# Reading an Interface: A Minibinder on a DUF7344 Domain

## What is the target, and where does the binder sit?

The target is a DUF7344 domain-containing protein from Halomicrobium, a genus of salt-loving archaea. The binder is a 64-residue minibinder. Structures and binding effects alike are computed by a model, not measured at the bench.

Target sequence: MSTTSLCLTADAWDDVFHALSAGLRRHVVLALNEASPEEWVQLPEAIAKRADVPGEESVRVQLHHIHLPVLAERDYVEWEADPLRVRRGPAFAEVGSAVECLVEETGGLPEQLVAGRTCAEPVERR

Starting binder sequence: SPKLIYMYRFLRFLRDILRYLRERDRERFRRFARLIIRLRRSLAGDREARRIARDFLRENVYNQ

Predicted complex (target, then binder):
């Protein structure tokens, strides 16, 4: 099997693994894959119905202070606060293609797997 | 190492996918497993990261 996502360097894959190591970040990437390439997506609303996560306010805090900065560091997304919103960044294709490949090879990912509901993982470190 | 922590978290996600597919779709399980095998060859990590990936494949793909 070969896709454009498999053209990434080993270092790019390490960055993609980091980006996709948290359920909230996987949900953001999925939402952006479904949105138009230049569309702003409002958070947490765009992922709240998909993610069975506790409290919208807790999700907003985690997105603002942890997850969007992690994704933006590698230019996967661009984002703004007040209102909290996100769009694809210049490097989005690296992480978006990886998630799309996972969705394609599995025939669709159930929401609890994307969220990682069985995990005891601590909140992502900065 | 910080890379190993992220690797473990991502591998847990992949393990849950493999378990889901094993119960529901053996053909997609095999295809997904082959994707993971190919991705292992792309890892540039240290020797410990390569051992972790090998052990993951043994436990979740080869020993099923």
């Amino acid at each position: 099997m070969s896709t454009t996502s498999l053209c990434l360097t080993a270092d790019a894959w390490d960055d993609v693994f980091h980006a996709l190591s948290a359920g909230l970040r996987r949900h953001v990437v999925l939402a952006l894959n479904e949105a138009s390439p230049e569309e702003w997506v409002q958070l947490p609303e765009a992922i709240a119905k998909r993610a069975d996560v506790p409290g919208e306010e807790s999700v907003r805090v985690q997105l603002h202070h942890i997850h969007l900065p992690v994704l933006a560091e590698r230019d996967y997304v661009e984002w703004e606060a007040d209102p909290l919103r996100v769009r694809r960044g210049p490097a989005f294709a690296e992480v978006g293609s990886a998630v799309e490949c996972l969705v394609e090879e599995t025939g669709g990912l159930p929401e609890q797997l994307v969220a990682g509901r069985t995990c005891a993982e601590p909140v992502e470190r900065r | 190492s910080p890379k190993l922590i992220y690797m473990y978290r991502f591998l847990r996600f992949l393990r849950d996918i493999l378990r889901y597919l094993r119960e529901r779709d053996r053909e997609r399980f095999r295809r997904f497993a082959r994707l993971i095998i190919r991705l292992r060859r792309s890892l540039a990590g240290d020797r410990e990261a390569r051992r972790i990936a090998r052990d993951f494949l043994r436990e979740n793909v080869y020993n099923q």

The site on the target is a greasy surface with a charged rim. W13, F17 and L20 come from one helical stretch and L102 and L113 from others, while loops add L6, L8, L109 and P110. Acidic D14, E104 and E105 lie around them, along with basic R26.

The binder covers this surface with its first two helices. In helix 1, Y6, F10, F13, I17 and Y20 make mostly nonpolar contacts, and K3 forms a salt bridge with the target's D14. In helix 2, F32, L35, L39 and L43 add more greasy contacts, and R31 pairs with the target's E105. This starting design is the first reference.

## D16W

What happens when D16, a helix 1 residue with only a marginal contact to the target's L113, becomes tryptophan?

Result: Predicted affinity decreases. The model no longer settles on a confident placement, so there are no new contacts to read. A likely reason is size: a bulky ring replaces a small acid where the binder had little contact to build on. The starting design remains the reference.

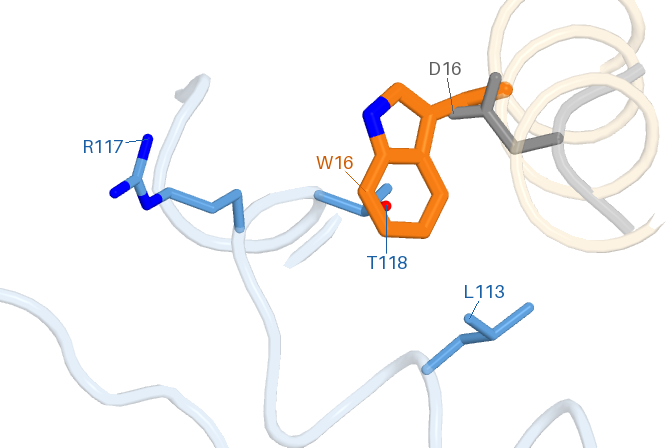
D16W, with the old side chain in gray, the new one in orange and the target's L113, R117 and T118 in blue. The close-ups each come from a single predicted structure, whose polar contacts are dashed; the text counts only contacts that most of the models share.

## F10V/L43H

F10 in helix 1 lies against the target's F17 and L20, and L43 in helix 2 also touches F17. What if F10 becomes valine and L43 becomes histidine?

Result: The variant comes out far behind in the prediction, without a dependable pose. Valine offers less surface than phenylalanine, and histidine is more polar than leucine, so both changes plausibly weaken the cover over F17. Their shares can't be separated. The reference stands.

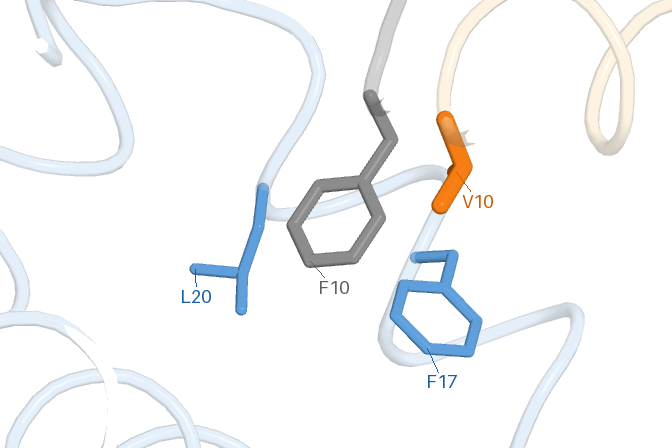
F10V, shown with the target's F17 and L20.

## L14F

L14, in helix 1, has a slight contact with the target's L102. Does a larger, aromatic phenylalanine suit this spot?

Result: The predicted effect is negative. The binder's placement becomes uncertain, and the contacts can't show why. One inference is that the added bulk fits poorly, since the side chain remains nonpolar. The reference is unchanged.

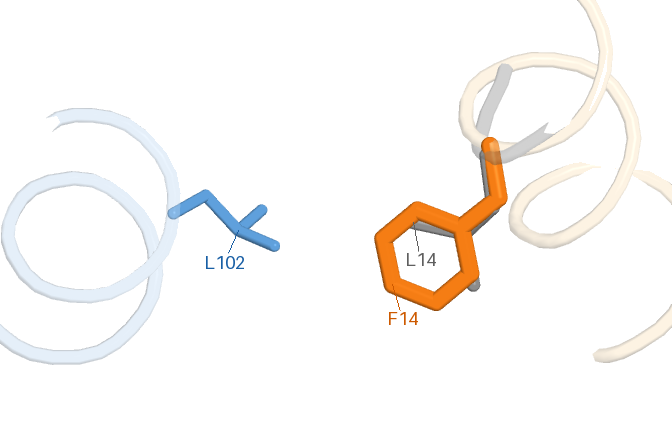
L14F, shown with the target's L102.

## Y6W/F10Y

Y6, in helix 1, both touches and hydrogen-bonds the target's H18, while F10 covers F17 and L20. What if Y6 becomes tryptophan and F10 becomes tyrosine?

Result: This pair comes out behind in the prediction, and no reliable pose emerges. All the side chains involved are aromatic, so aromaticity alone is evidently not enough. Tyrosine at position 10 may bring an unwelcome polar group to a greasy patch, but the pair doesn't isolate that effect. The starting design is kept.

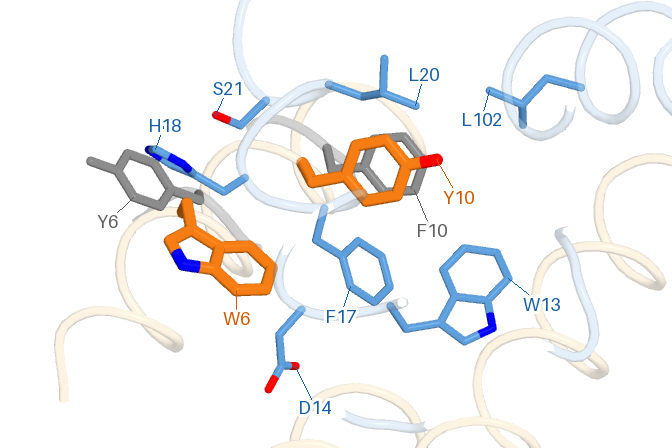
Y6W and F10Y, shown with the target's W13, D14, F17, H18, L20, S21 and L102.

## Y6S/D16T

Here Y6, the partner of the target's H18, becomes serine, and D16, near L113, becomes threonine. Can smaller polar residues serve at both places?

Result: Predicted affinity decreases, again with no trustworthy placement. Serine can still hydrogen-bond but lacks tyrosine's large ring, so lost contact area is a reasonable suspicion. The D16T substitution may also contribute. The reference does not change.

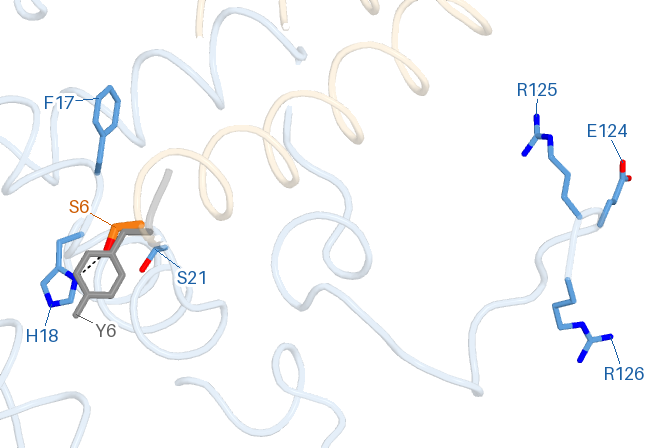
Y6S, shown with the target's F17, H18, S21, E124, R125 and R126.

## R28F

R28, in helix 2, hydrogen-bonds the backbone of the target's E104 and lies against T106 and G107. What if it becomes phenylalanine?

Result: Predicted affinity decreases sharply, and the model loses confidence in the pose. Phenylalanine keeps the bulk but has no polar group, which may suit this partly polar edge badly. The starting design is still the reference.

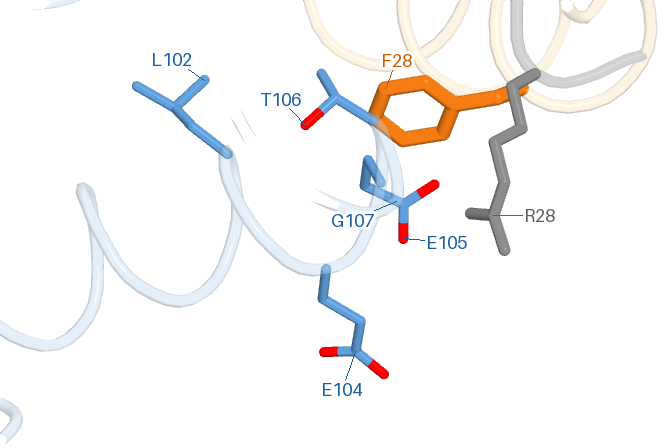
R28F, laid onto the earlier design's pose, with the target's L102, E104, E105, T106 and G107.

## I17W/R28S

I17, in helix 1, touches the target's L109, and R28 reaches E104, T106 and G107. What if I17 becomes tryptophan and R28 becomes serine?

Result: The variant falls behind in the prediction, with its pose unresolved. One side chain grows greatly while the other loses its charge and most of its reach. Either could be responsible, and the pair cannot say which. The reference is retained.

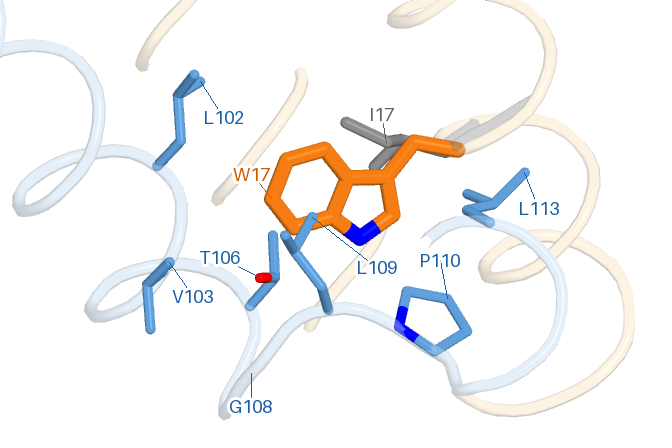
I17W, shown with the target's L102, V103, T106, G108, L109, P110 and L113.

## L21G/L39I

L21, in helix 1, contacts the target's T106, and L39, in helix 2, contacts W13. What if L21 becomes glycine and L39 becomes isoleucine?

Result: The predicted effect is strongly negative, and the binder can't be placed with confidence. L21G removes a whole side chain and glycine tends to loosen helices, whereas L39I keeps a nonpolar residue of similar size. That makes L21G the likelier culprit, though not a proven one. The starting design stays in place.

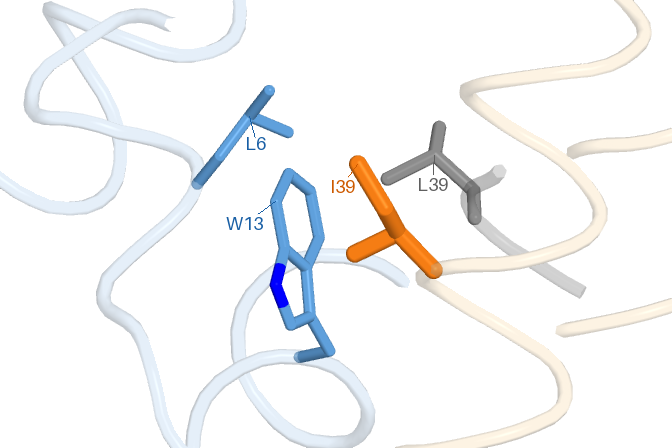
L39I, laid onto the earlier design's pose, with the target's L6 and W13.

## K3R/F13W

K3 forms a salt bridge with the target's D14, and F13 lies against R26, L102 and L113; both are in helix 1. What if they become arginine and tryptophan?

Result: Predicted affinity increases by a large margin, and this variant becomes the reference. R3 keeps the salt bridge and gains a packing contact with D14. W13 still covers R26 and L102, and now hydrogen-bonds the backbone of L113. Nearby, Y6 and M7 gain contact with the target's F17, while L21 loses T106. Larger side chains that preserve charge or aromatic character may explain the gain, but the pair leaves the credit shared.

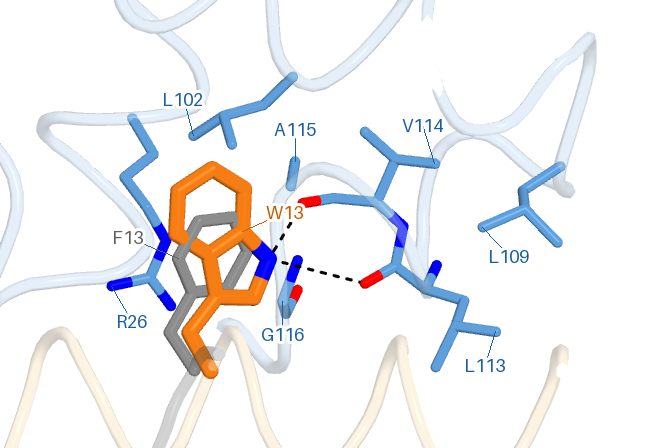
F13W, shown with the target's R26, L102, L109, L113, V114, A115 and G116.

## S42Q

In the new reference, S42 of helix 2 hydrogen-bonds the target's W13. What does glutamine do there?

Result: The variant comes out far ahead in the prediction and becomes the reference. Q42 keeps the bond to W13, adds hydrogen bonds to the backbone of L6 and L8, and touches C7. As the only substitution, it earns the credit: its longer polar side chain probably reaches a loop that serine could not.

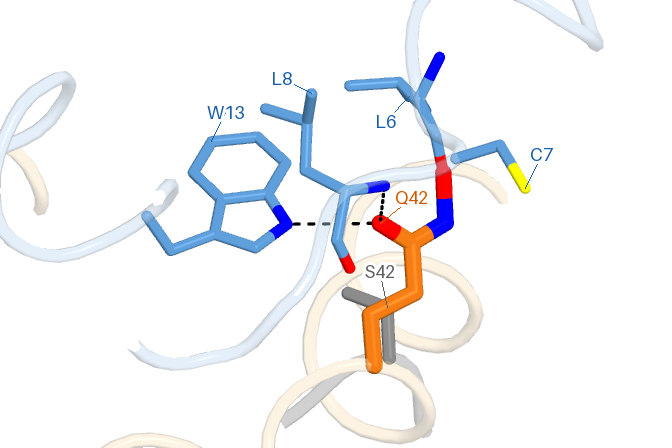
S42Q, shown with the target's L6, C7, L8 and W13.

## M7Y

M7, in helix 1, rests against the target's F17. Would tyrosine, an aromatic residue, improve on it?

Result: Predicted affinity decreases greatly. Y7 still meets F17, but the binder's Y6 loses its contact with F17 and F10 loses L102. The rigid ring may disturb its neighbours more than the flexible methionine does. The S42Q design remains the reference.

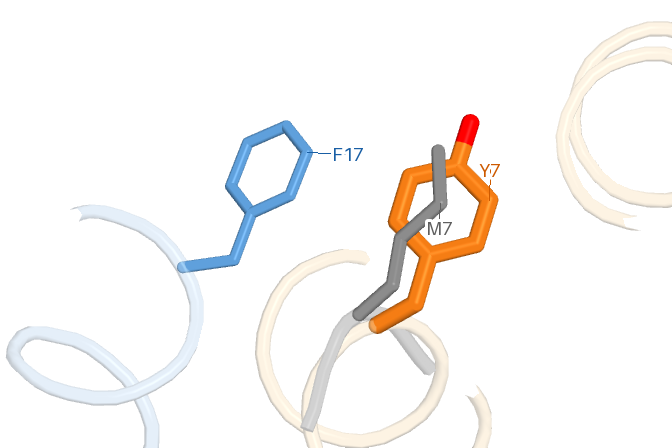
M7Y, shown with the target's F17.

## Y6T/L35M

Y6 now touches the target's F17, H18 and S21 and hydrogen-bonds H18. L35, in helix 2, covers L6, C101, L102 and E105. What if they become threonine and methionine?

Result: The predicted effect is heavily negative, with no settled pose. Threonine is much smaller than tyrosine and has no ring, while methionine stays nonpolar, so Y6T looks like the greater loss. That remains an inference from a paired change. The reference holds.

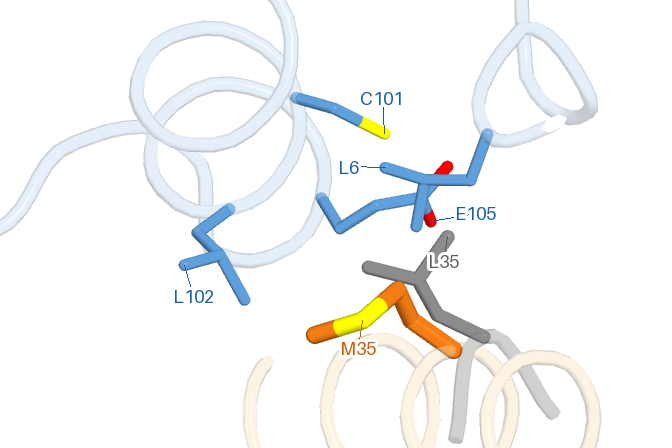
L35M, shown with the target's L6, C101, L102 and E105.

## M7V

The same M7 that rests against F17 now becomes valine. Is a shorter, branched side chain enough?

Result: The variant drops far behind in the prediction. V7 keeps no stable contact with the target, Y6 loses F17, and both F10 and L14 lose L102. Valine is probably too short to fill methionine's place. The S42Q design is carried on.

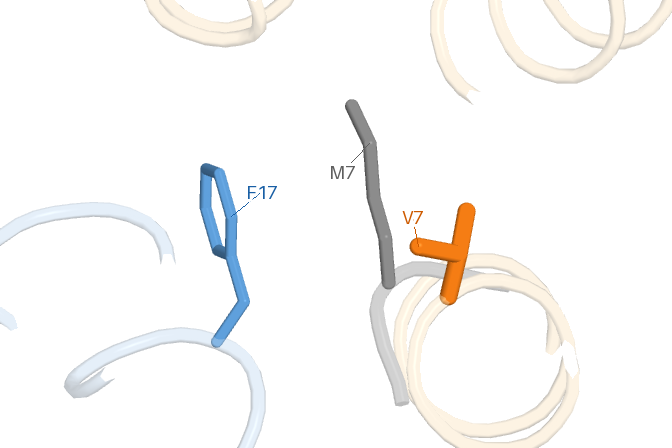
M7V, shown with the target's F17.

## R28Y/L39I

In the reference, R28 touches only the target's G107, while L39 contacts W13 and F17. What if R28 becomes tyrosine and L39 becomes isoleucine?

Result: Predicted affinity increases clearly, and the variant becomes the reference. Y28 spreads over E105, T106 and G107, while I39 keeps W13 but gives up F17. Elsewhere, Y6 gains a hydrogen bond to the backbone of R126, W13 of the binder reaches L20, L21 regains T106, and L35 loses L6. Tyrosine's broad ring may help, but the pair alone does not show which substitution matters.

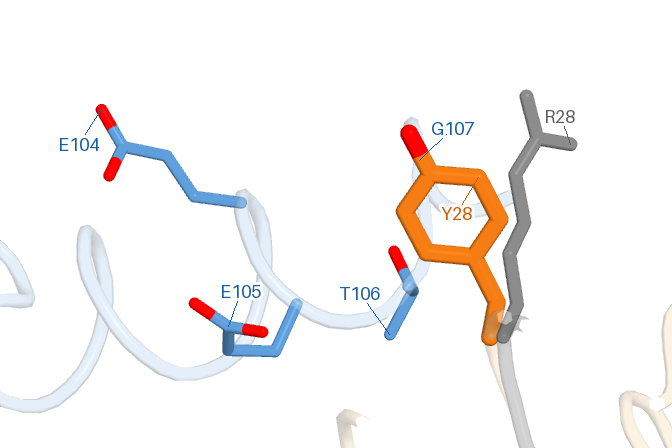
R28Y, shown with the target's E104, E105, T106 and G107.

## Y6Q/L43F

Y6 now contacts the target's H18, S21 and R126, with hydrogen bonds to H18 and the backbone of R126. L43 covers W13 and F17. What if they become glutamine and phenylalanine?

Result: The pair lands far behind in the prediction, and its pose can't be trusted. Glutamine is polar but lacks the aromatic ring, a plausible loss at position 6. L43F may add strain through its bulk, and the two effects stay entangled. The R28Y/L39I design remains the reference.

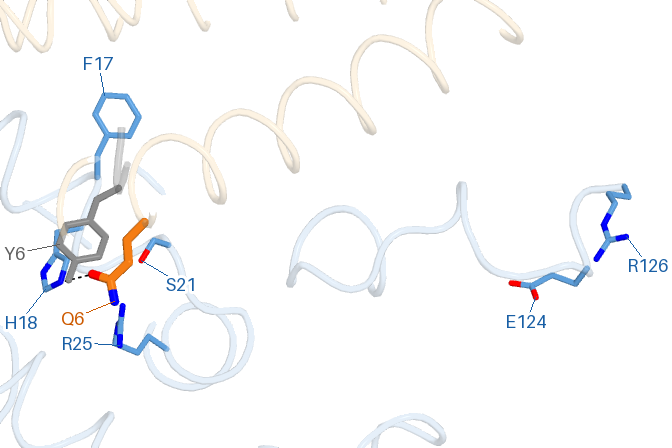
Y6Q, shown with the target's F17, H18, S21, R25, E124 and R126.

## L35F/I39A

L35 touches the target's C101, L102 and E105, and I39 touches W13. What if the first becomes phenylalanine and the second alanine?

Result: Predicted affinity decreases by a large margin. The pose shifts: F35 keeps only L102, A39 has no lasting contact, and Y6 loses S21 and its hydrogen bonds to H18 and R126. Too much bulk at one position and too little at the other is a reasonable reading, but the shares are unknown. The reference is unchanged.

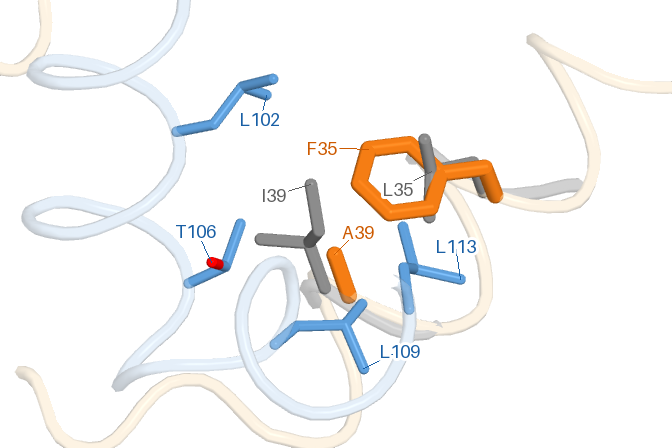
L35F and I39A, with the old binder laid onto the new pose and the target's L102, T106, L109 and L113 shown.

## Y28R

Y28 lies over the target's E105, T106 and G107. What if arginine returns here while I39 stays?

Result: Predicted affinity is about the same. R28 hydrogen-bonds the backbone of E104 and keeps T106 and G107, but loses E105. The binder's W13 regains its bond to the backbone of L113 and loses L20, and F32 loses E105. One set of contacts seems to offset the other. The design with Y28 stays the reference.

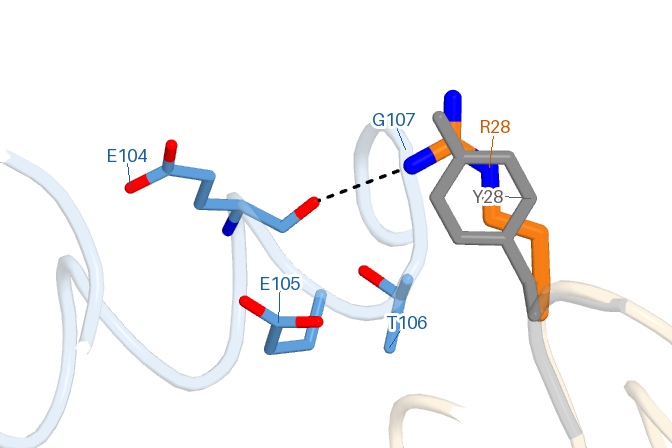
Y28R, shown with the target's E104, E105, T106 and G107.

## Which design finishes best?

The best design is the R28Y/L39I variant, which also carries K3R, F13W and S42Q. Its predicted affinity is far above the starting design's, and its modelled interface is confident.

Final binder sequence: SPRLIYMYRFLRWLRDILRYLRERDREYFRRFARLIIRIRRQLAGDREARRIARDFLRENVYNQ

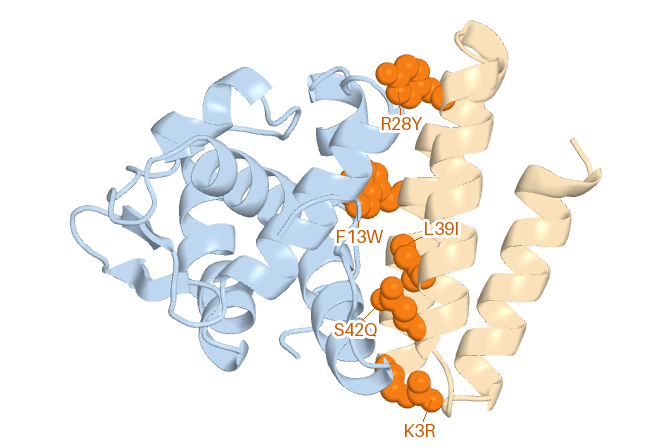
The whole final complex, with the target in pale blue, the binder in pale orange and the side chains that differ from the start as orange spheres.

## What does this target want from a binder?

The predictions favor a greasy two-helix surface with polar groups placed at its edges. The clearest single lesson is position 42, where a long polar glutamine reaches the target's L6–L8 loop and W13. Position 7 is nearly as clear: methionine suits F17, while tyrosine and valine both cost a great deal.

At position 3, a positive charge suits the target's D14. Arginine there and tryptophan at 13 arrive together, so their separate worth is unknown. Position 6 appears to need tyrosine, with both its ring and its polar group, since tryptophan, serine, threonine and glutamine all fall behind, though always alongside another change.

At position 28, tyrosine and arginine are about equal once I39 is present. This hints that L39I supplies much of the gain in their shared trial. Phenylalanine does badly at 28 in the starting design, so some polar character seems wise.

Leucine is the safer choice at 14, and probably at 21, 35 and 43, while phenylalanine remains the best option tried at 10. The predictions advise against shrinking the side chains that cover W13, F17 and L102, and against forcing large rings into places such as 14 and 16. One untested concern remains: the binder's D46 sits near the target's D14, and like charges repel.